# Antibody swaps against a Bacteroidota thioredoxin family protein

The target is a thioredoxin family protein from Bacteroidota. Its site spans helices, strands and loops, mixing hydrophobic and charged side chains.

Target sequence: MNPNWQELKAVGELPEIVLKSAERPQILFKHSTRCSISTMALNRLMKLDYAFFAQADFYYLDLIAHRDVSAAIADTFDVHHESPQVVVVMNGEATYDASHMEINVAELMTETARNS

Starting antibody Fv: VH: QVQLTESGPGLVAPSQSLSITCTVSGFSRPSSTVHWVRQPPGKGLEWLVVIYAAGFTLYNSALKSRLSISKDNSKSQVFLKMNSLQTDDTAMYYCARGNSMQYWGQGTTLTVSS VL: DIELTQSPATLSVTPGDSVSLSCRASQSIGTHLHWYQQKSHESPRLLIKYASTLESGIPSRFSGSGSGTDFTLSINSVETEDFGMYFCQQRYHLLATFGGGTKLEIK

Predicted starting complex, target first:
């Protein structure tokens, strides 16, 4: 695991993520530990450029262990729940999401930069 | 199908407090992020407050000392309270839902007058 | 707080004309700028999100452009139902503000 990734475990962490999203992108990855598609998506995200990692905060969510947090992300940022899913939060709003086989590094980097 | 409905007292005397309710229906999710926005007669829109589904709140900095917001997810309701009302608080009060405020209620009029 | 200045305050046009409405931010807000329409006695309606993304169900004669501090809402061939108020809105540092509005009225 890249040391810049943080595990997201509780609904109570979302307010800090919202506040930090005013300063730097907050990237949330919903991971299903039982799903090979989710593991493939995680592996693709692990190939992110290190300079990009330094400019954003990254969280992964064990979806199976924390379904309440997954639901809270969907409700808080108005993003339809999918698994696996990546969500970019900037300025308190979800500016980008991608799910399943559509998750890729180049698109994530482009869409994060486009909305900054 | 998606509806937001504001309800409030209509007429309030200066220095008193306001309580307005936003009831949200037609959404599959019981909790949501909701904004309050007001519009004085013949004037523009003024954002007041947001409450996120996770309970976090952010207030208009000029009005923060007079505002509070809360919710009851079991009733799909959001409550706006405002203290120390003055005549220039007279406005239409709207609630709005969504990341980009895609869904708006019809508004409820508040008149502050003796 | 970030101020949004809309111009002109009033724009008088004939149906069929094409128009542009301006919104200027007091500091750069990237593309975090939304446009709303408000017809008389109605609630606001979202038209454009994130400067240029047309909201579902909004006619294609509406378009948005700009980034940083200068933003434009364009209406190609104004129709009679387009008359009303237009507001820009931003939430770049979490706290939302609206512009003062532009009234689009029949000439």

All structures and outcomes here are computed rather than measured, so real binding may differ. Binder residues are marked heavy or light and numbered sequentially along each chain, not by an antibody scheme. Each variant is compared with the parent sequence, the best design up to that point.

## Leucine in place of heavy Tyr52 and light Tyr92

What happens when these tyrosines, in CDR-H2 and CDR-L3, both become leucine?

Prediction: The variant ranks far worse and is dropped. In the parent sequence, heavy Tyr52 rests against target Val18 and Thr76, while the backbone of light Tyr92 hydrogen-bonds to target Asn91. The variant cannot be placed reliably on the target, so its contacts are unknown, and neither swap can be blamed alone.

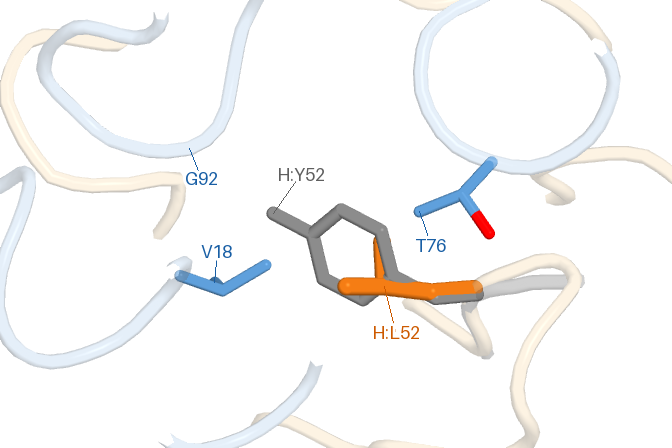
Leucine (orange) in place of heavy Tyr52 (gray), laid onto the parent's pose beside target Val18, Thr76 and Gly92 (blue). Dashes in these pictures mark polar contacts in a single prediction; some don't hold up in repeat predictions, and the text doesn't count them.

## Phenylalanine in place of heavy Tyr52, glutamine in place of light Tyr50

What if the CDR-H2 tyrosine loses only its hydroxyl while a CDR-L2 tyrosine becomes glutamine?

Prediction: The ranking hardly moves, and the parent sequence stays. Heavy Phe52 keeps target Val18 but loses Thr76; light Gln50 keeps the hydrogen bond to target Glu93 but loses packing on Thr95. New contacts elsewhere, including heavy Ala54 against target Pro15, may compensate.

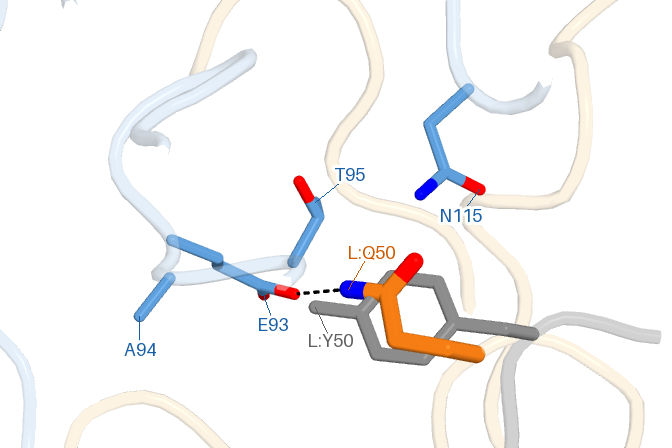
Glutamine in place of light Tyr50, near target Glu93 and Thr95.

## Asparagine in place of heavy Ser32

How does a larger polar side chain fare here in CDR-H1?

Prediction: The calculation disfavors it, and it is not kept. Heavy Ser32 only grazes target Asp75, and asparagine merely brushes Asp75 and Asp78. Light Tyr50 loses its packing on target Thr95, but the local contacts offer no clear explanation.

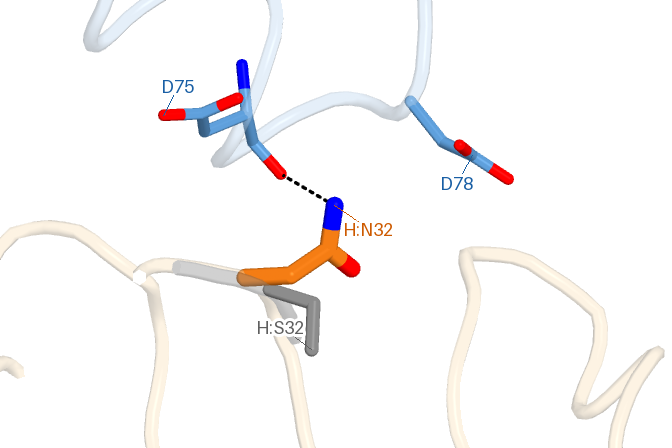
Asparagine in place of heavy Ser32, near target Asp75 and Asp78.

## Asparagine in place of light Arg91

What follows from a shorter, neutral residue in CDR-L3?

Prediction: Binding is predicted to be far weaker, so arginine stays. Light Arg91 forms a salt bridge with target Glu93, which asparagine cannot reproduce. That loss is a plausible cause, although the variant's modelled position is too uncertain to inspect.

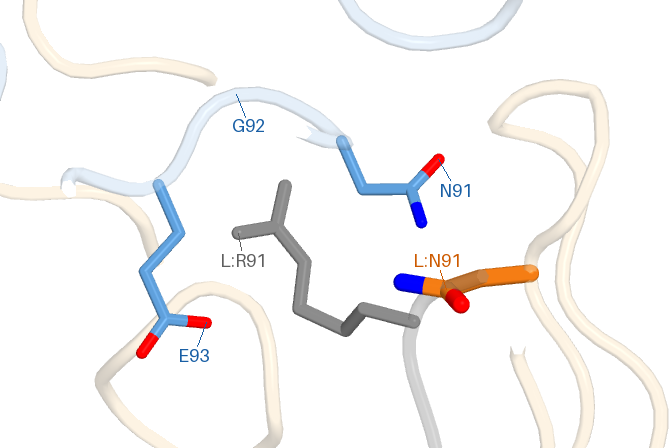
Asparagine in place of light Arg91, with target Asn91, Gly92 and Glu93.

## Arginine in place of heavy Ser31

Does a long, positive side chain in CDR-H1 change the ranking?

Prediction: The variant ranks far worse and is set aside. Serine scarcely reaches target Asp75, whereas arginine packs against it and forms a salt bridge. Light Tyr92 loses its backbone hydrogen bond to target Asn91, but these contacts do not explain so large a fall.

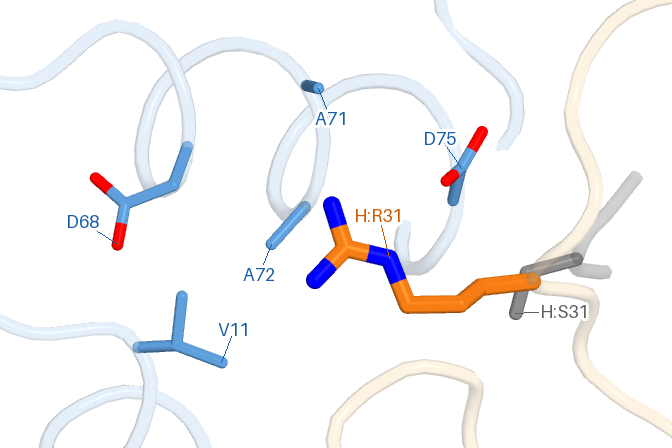
Arginine in place of heavy Ser31, near target Asp68, Ala72 and Asp75.

## Aspartate in place of light Thr31, phenylalanine in place of light His32

What do an acid and a hydrophobic ring do side by side in CDR-L1?

Prediction: This variant is predicted to bind more tightly, and both swaps are carried forward. Where threonine skims target Arg114 and Asn115, light Asp31 makes a salt bridge to the first and a backbone hydrogen bond to the second. Light Phe32 gives up histidine's hydrogen bond to target Glu93 but lies against Met90, Asn91, Thr95, Arg114 and Asn115. Heavy Asn99 and Gln102 also gain contacts with target Asp78. Charge pairing and broader packing may both help, but their shares cannot be separated.

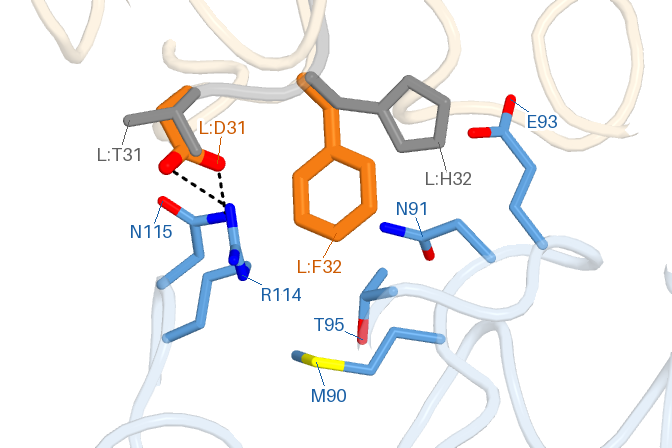
Aspartate and phenylalanine in place of light Thr31 and His32, near target Met90, Thr95, Arg114 and Asn115.

## Alanine in place of heavy Ser31, histidine in place of light Tyr92

How do smaller residues in CDR-H1 and CDR-L3 compare?

Prediction: The calculation shows no real preference, and neither swap is kept. Both positions remain peripheral, heavy Ala31 beside target Asp75 and light His92 beside target Asn91 and Asn115, which may explain the tolerance.

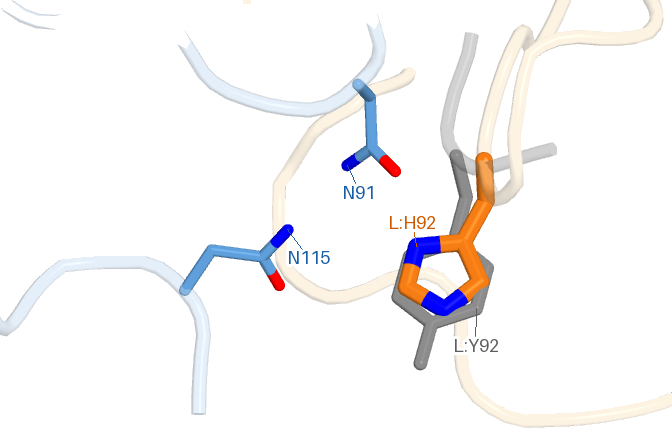
Histidine in place of light Tyr92, near target Asn91 and Asn115.

## Histidine in place of heavy Arg29 and light Phe32

What if the first CDR of each chain takes a histidine?

Prediction: The pair is strongly disfavored and discarded. At target Asp75, the salt bridge from heavy Arg29 becomes a hydrogen bond. Light His32 hydrogen-bonds to target Asn91 and Asn115 but lacks phenylalanine's packing on Thr95 and Arg114. The lost charge, the reduced packing or both could be responsible.

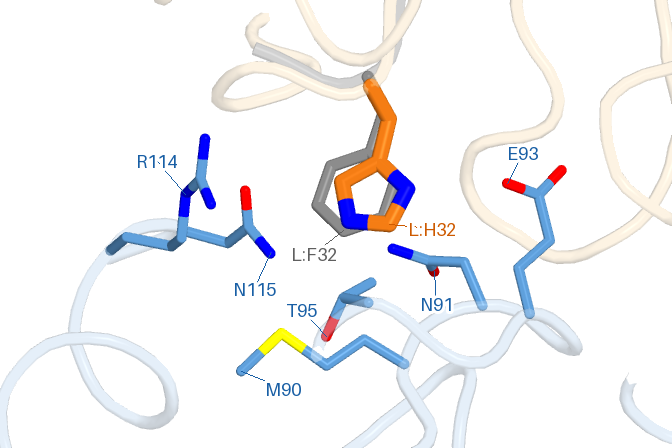
Histidine in place of light Phe32, near target Asn91, Thr95, Arg114 and Asn115.

## Valine in place of heavy Ala54

What does a branched side chain do here in CDR-H2?

Prediction: It ranks better and joins the parent sequence. Alanine touches target Leu14, while valine also reaches Val11 and Pro15. Its extra methyl groups probably cover this hydrophobic helical surface more fully.

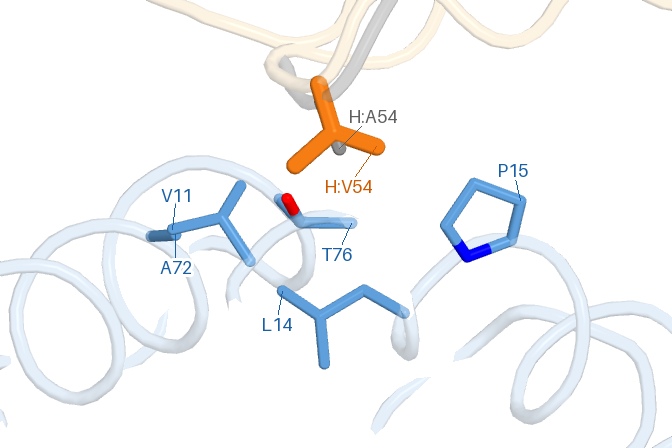
Valine in place of heavy Ala54, near target Val11, Leu14 and Pro15.

## Glycine in place of light Tyr92

What happens when this CDR-L3 side chain is removed altogether?

Prediction: Expected binding is about the same, and tyrosine stays. The hydrogen bond to target Asn91 comes from the binder's backbone, so glycine makes it too. The ring appears to contribute little.

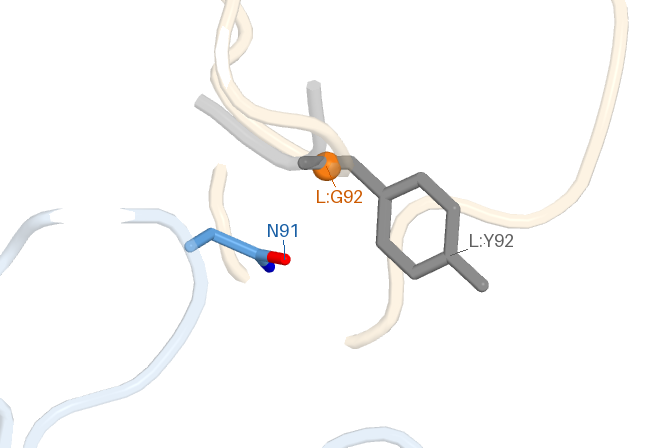
Glycine in place of light Tyr92, beside target Asn91.

## Serine in place of light Arg91, isoleucine in place of light Leu94

How does CDR-L3 fare with a small polar residue and a differently branched hydrophobic one?

Prediction: It ranks far worse, leaving the parent sequence unchanged. Light Ser91 has no salt bridge to target Glu93 and hardly reaches it. Light Ile94 stays packed, exchanging target Leu19 for Val18 and Gly92. The earlier asparagine result points toward the missing arginine, though isoleucine may share the blame.

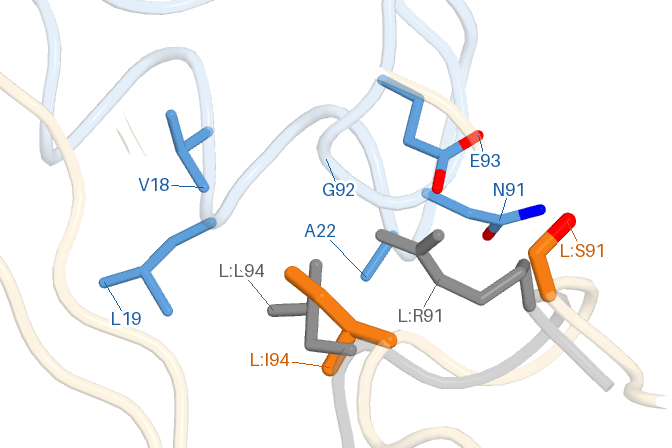
Serine and isoleucine in place of light Arg91 and Leu94, near target Val18, Leu19, Ala22 and Glu93.

## Leucine in place of light Asp31, glutamate in place of light Tyr50

What if CDR-L1 gives up an acid and CDR-L2 takes one?

Prediction: Weaker binding is predicted, and both swaps are dropped. Light Leu31 still touches target Arg114 but cannot form the salt bridge. Light Glu50 loses tyrosine's contacts with target Glu93 and Thr95 and brings a negative charge close to Glu93. Both changes plausibly spoil the charge match.

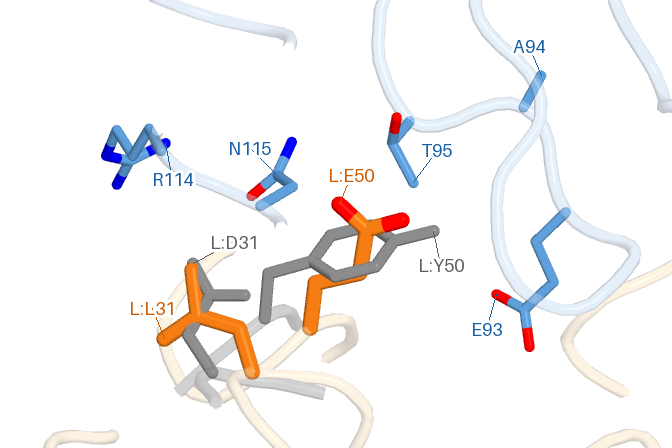
Leucine and glutamate in place of light Asp31 and Tyr50, near target Glu93, Thr95 and Arg114.

## Isoleucine in place of heavy Gly98, histidine in place of light Arg91

What comes of added bulk in CDR-H3 with histidine in CDR-L3?

Prediction: The calculation strongly disfavors the combination, which is not kept. Light His91 contacts target Glu93 through packing and a hydrogen bond, without the salt bridge. Heavy Gly98 grazes target Asp78, but isoleucine finds no lasting contact, and neighboring heavy Asn99 loses hydrogen bonds to target Asp78 and Ala94. A disturbed loop may compound the lost charge.

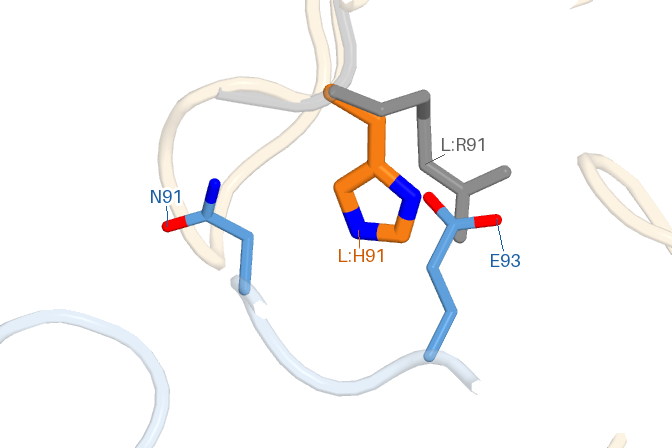
Histidine in place of light Arg91, near target Asn91 and Glu93.

## Leucine in place of heavy Phe56

How does an aliphatic side chain compare with this CDR-H2 ring?

Prediction: Leucine is favored and carried forward. It keeps target Val18 and Leu19 while letting go of Pro15. Elsewhere, heavy Arg97 gains a salt bridge with target Asp78, while heavy Val54 and Asn99 stop packing on target Val11 and Asp78, respectively. The smaller residue may let the antibody settle differently, since the local contacts alone do not explain the gain.

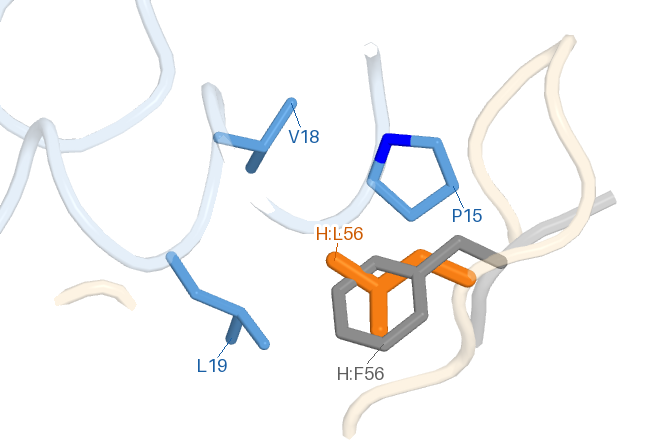
Leucine in place of heavy Phe56, near target Pro15, Val18 and Leu19.

## Leucine in place of heavy Arg29

What if this CDR-H1 position turns hydrophobic?

Prediction: The variant is predicted to bind far more weakly, so arginine remains. Its packing and salt bridge with target Asp75 vanish, and leucine makes no stable contact. Heavy Thr33 and Ala53 lose contacts with target Thr76, and heavy Arg97 loses its bridge to target Asp78, suggesting that heavy Arg29 anchors this whole edge.

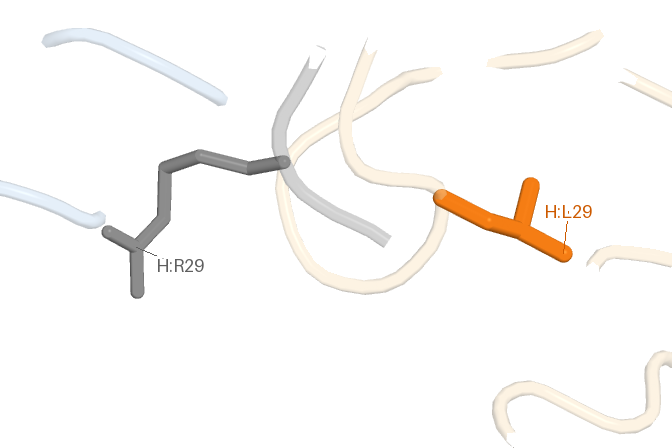
Leucine in place of heavy Arg29, with the parent binder laid onto the variant's pose and no target residue drawn.

## Phenylalanine in place of heavy Leu56, glutamine in place of light Tyr50

What happens when the CDR-H2 ring returns alongside glutamine in CDR-L2?

Prediction: The pair ranks far worse and is left behind. Heavy Phe56 regains target Pro15. Light Gln50 keeps target Thr95 but hydrogen-bonds to Arg114 instead of Glu93. Undoing a favored swap probably costs something, and losing the bond to target Glu93 may add to it, since the earlier, tolerated glutamine variant preserves that bond.

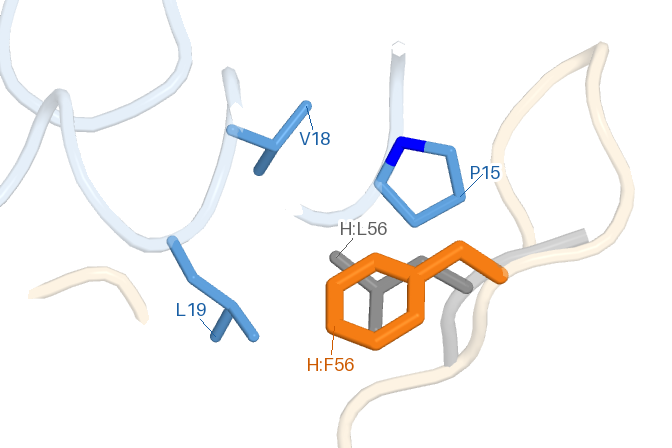
Phenylalanine in place of heavy Leu56, near target Pro15, Val18 and Leu19.

## Arginine in place of heavy Gln102

How does another positive charge in CDR-H3 fare?

Prediction: It ranks about level, and glutamine is retained. The hydrogen bond to target Asp78 becomes a salt bridge. Heavy Arg97 already pairs with that acid, which may leave little to gain.

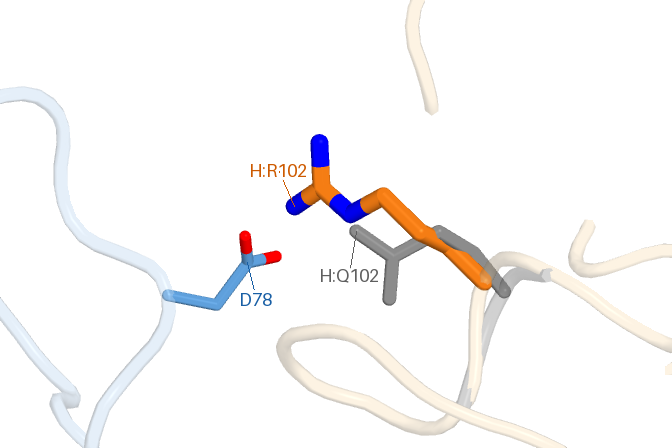
Arginine in place of heavy Gln102, beside target Asp78.

## Arginine in place of heavy Ser31, in the current parent sequence

What does this CDR-H1 swap do in its changed setting?

Prediction: Computed binding is essentially unchanged, and serine stays. Where serine only brushes target Asp75, arginine forms a salt bridge with it and also packs on Ala72. The same swap ranks far worse in the starting design, so its effect seems to depend on context, and in neither setting does the extra bridge bring a gain.

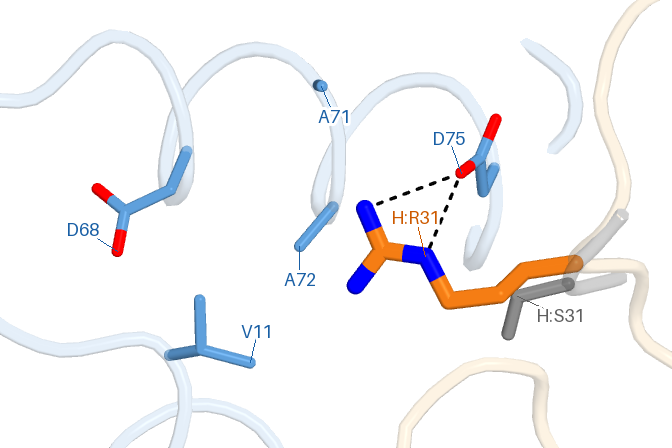
Arginine in place of heavy Ser31, near target Ala71, Ala72 and Asp75.

## The resulting design and what the target asks of it

The overall best design has valine in place of heavy Ala54, leucine in place of heavy Phe56, aspartate in place of light Thr31 and phenylalanine in place of light His32. It ranks far better than the start, and its interface is predicted with confidence.

Final sequence: VH: QVQLTESGPGLVAPSQSLSITCTVSGFSRPSSTVHWVRQPPGKGLEWLVVIYAVGLTLYNSALKSRLSISKDNSKSQVFLKMNSLQTDDTAMYYCARGNSMQYWGQGTTLTVSS VL: DIELTQSPATLSVTPGDSVSLSCRASQSIGDFLHWYQQKSHESPRLLIKYASTLESGIPSRFSGSGSGTDFTLSINSVETEDFGMYFCQQRYHLLATFGGGTKLEIK

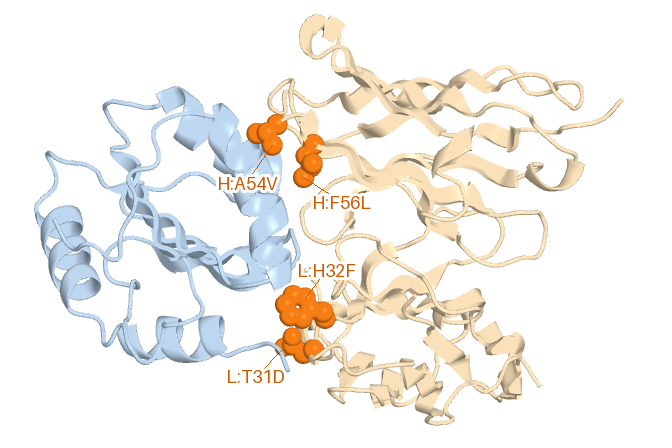
The final complex, with the target pale blue, the binder pale orange and side chains that differ from the start as orange spheres.

The predictions favor opposite charges at specific places. The clearest are heavy Arg29 against target Asp75 and light Arg91 against target Glu93, as every variant lacking either ranks far worse. Target Asp78 is met by heavy Arg97, Asn99 and Gln102. Light Asp31 and Phe32 are favored as a pair, supplying an acid for target Arg114 and a ring for the surface around target Met90 and Thr95.

Along the target's hydrophobic stretch from Leu14 to Ala22, the calculation prefers medium-sized aliphatic side chains, heavy Val54 and Leu56, with light Leu94 alongside. A ring at heavy position 52 and a hydrogen bond from light position 50 to target Glu93 also look useful, though that evidence comes only from paired swaps. Light position 92 seems to act mainly through its backbone.

The predictions argue against removing either anchoring arginine or putting asparagine at heavy position 32 and, less certainly, against an acid beside target Glu93 or bulk at heavy Gly98. They give no reward for extra arginines aimed at target acids that already have a partner.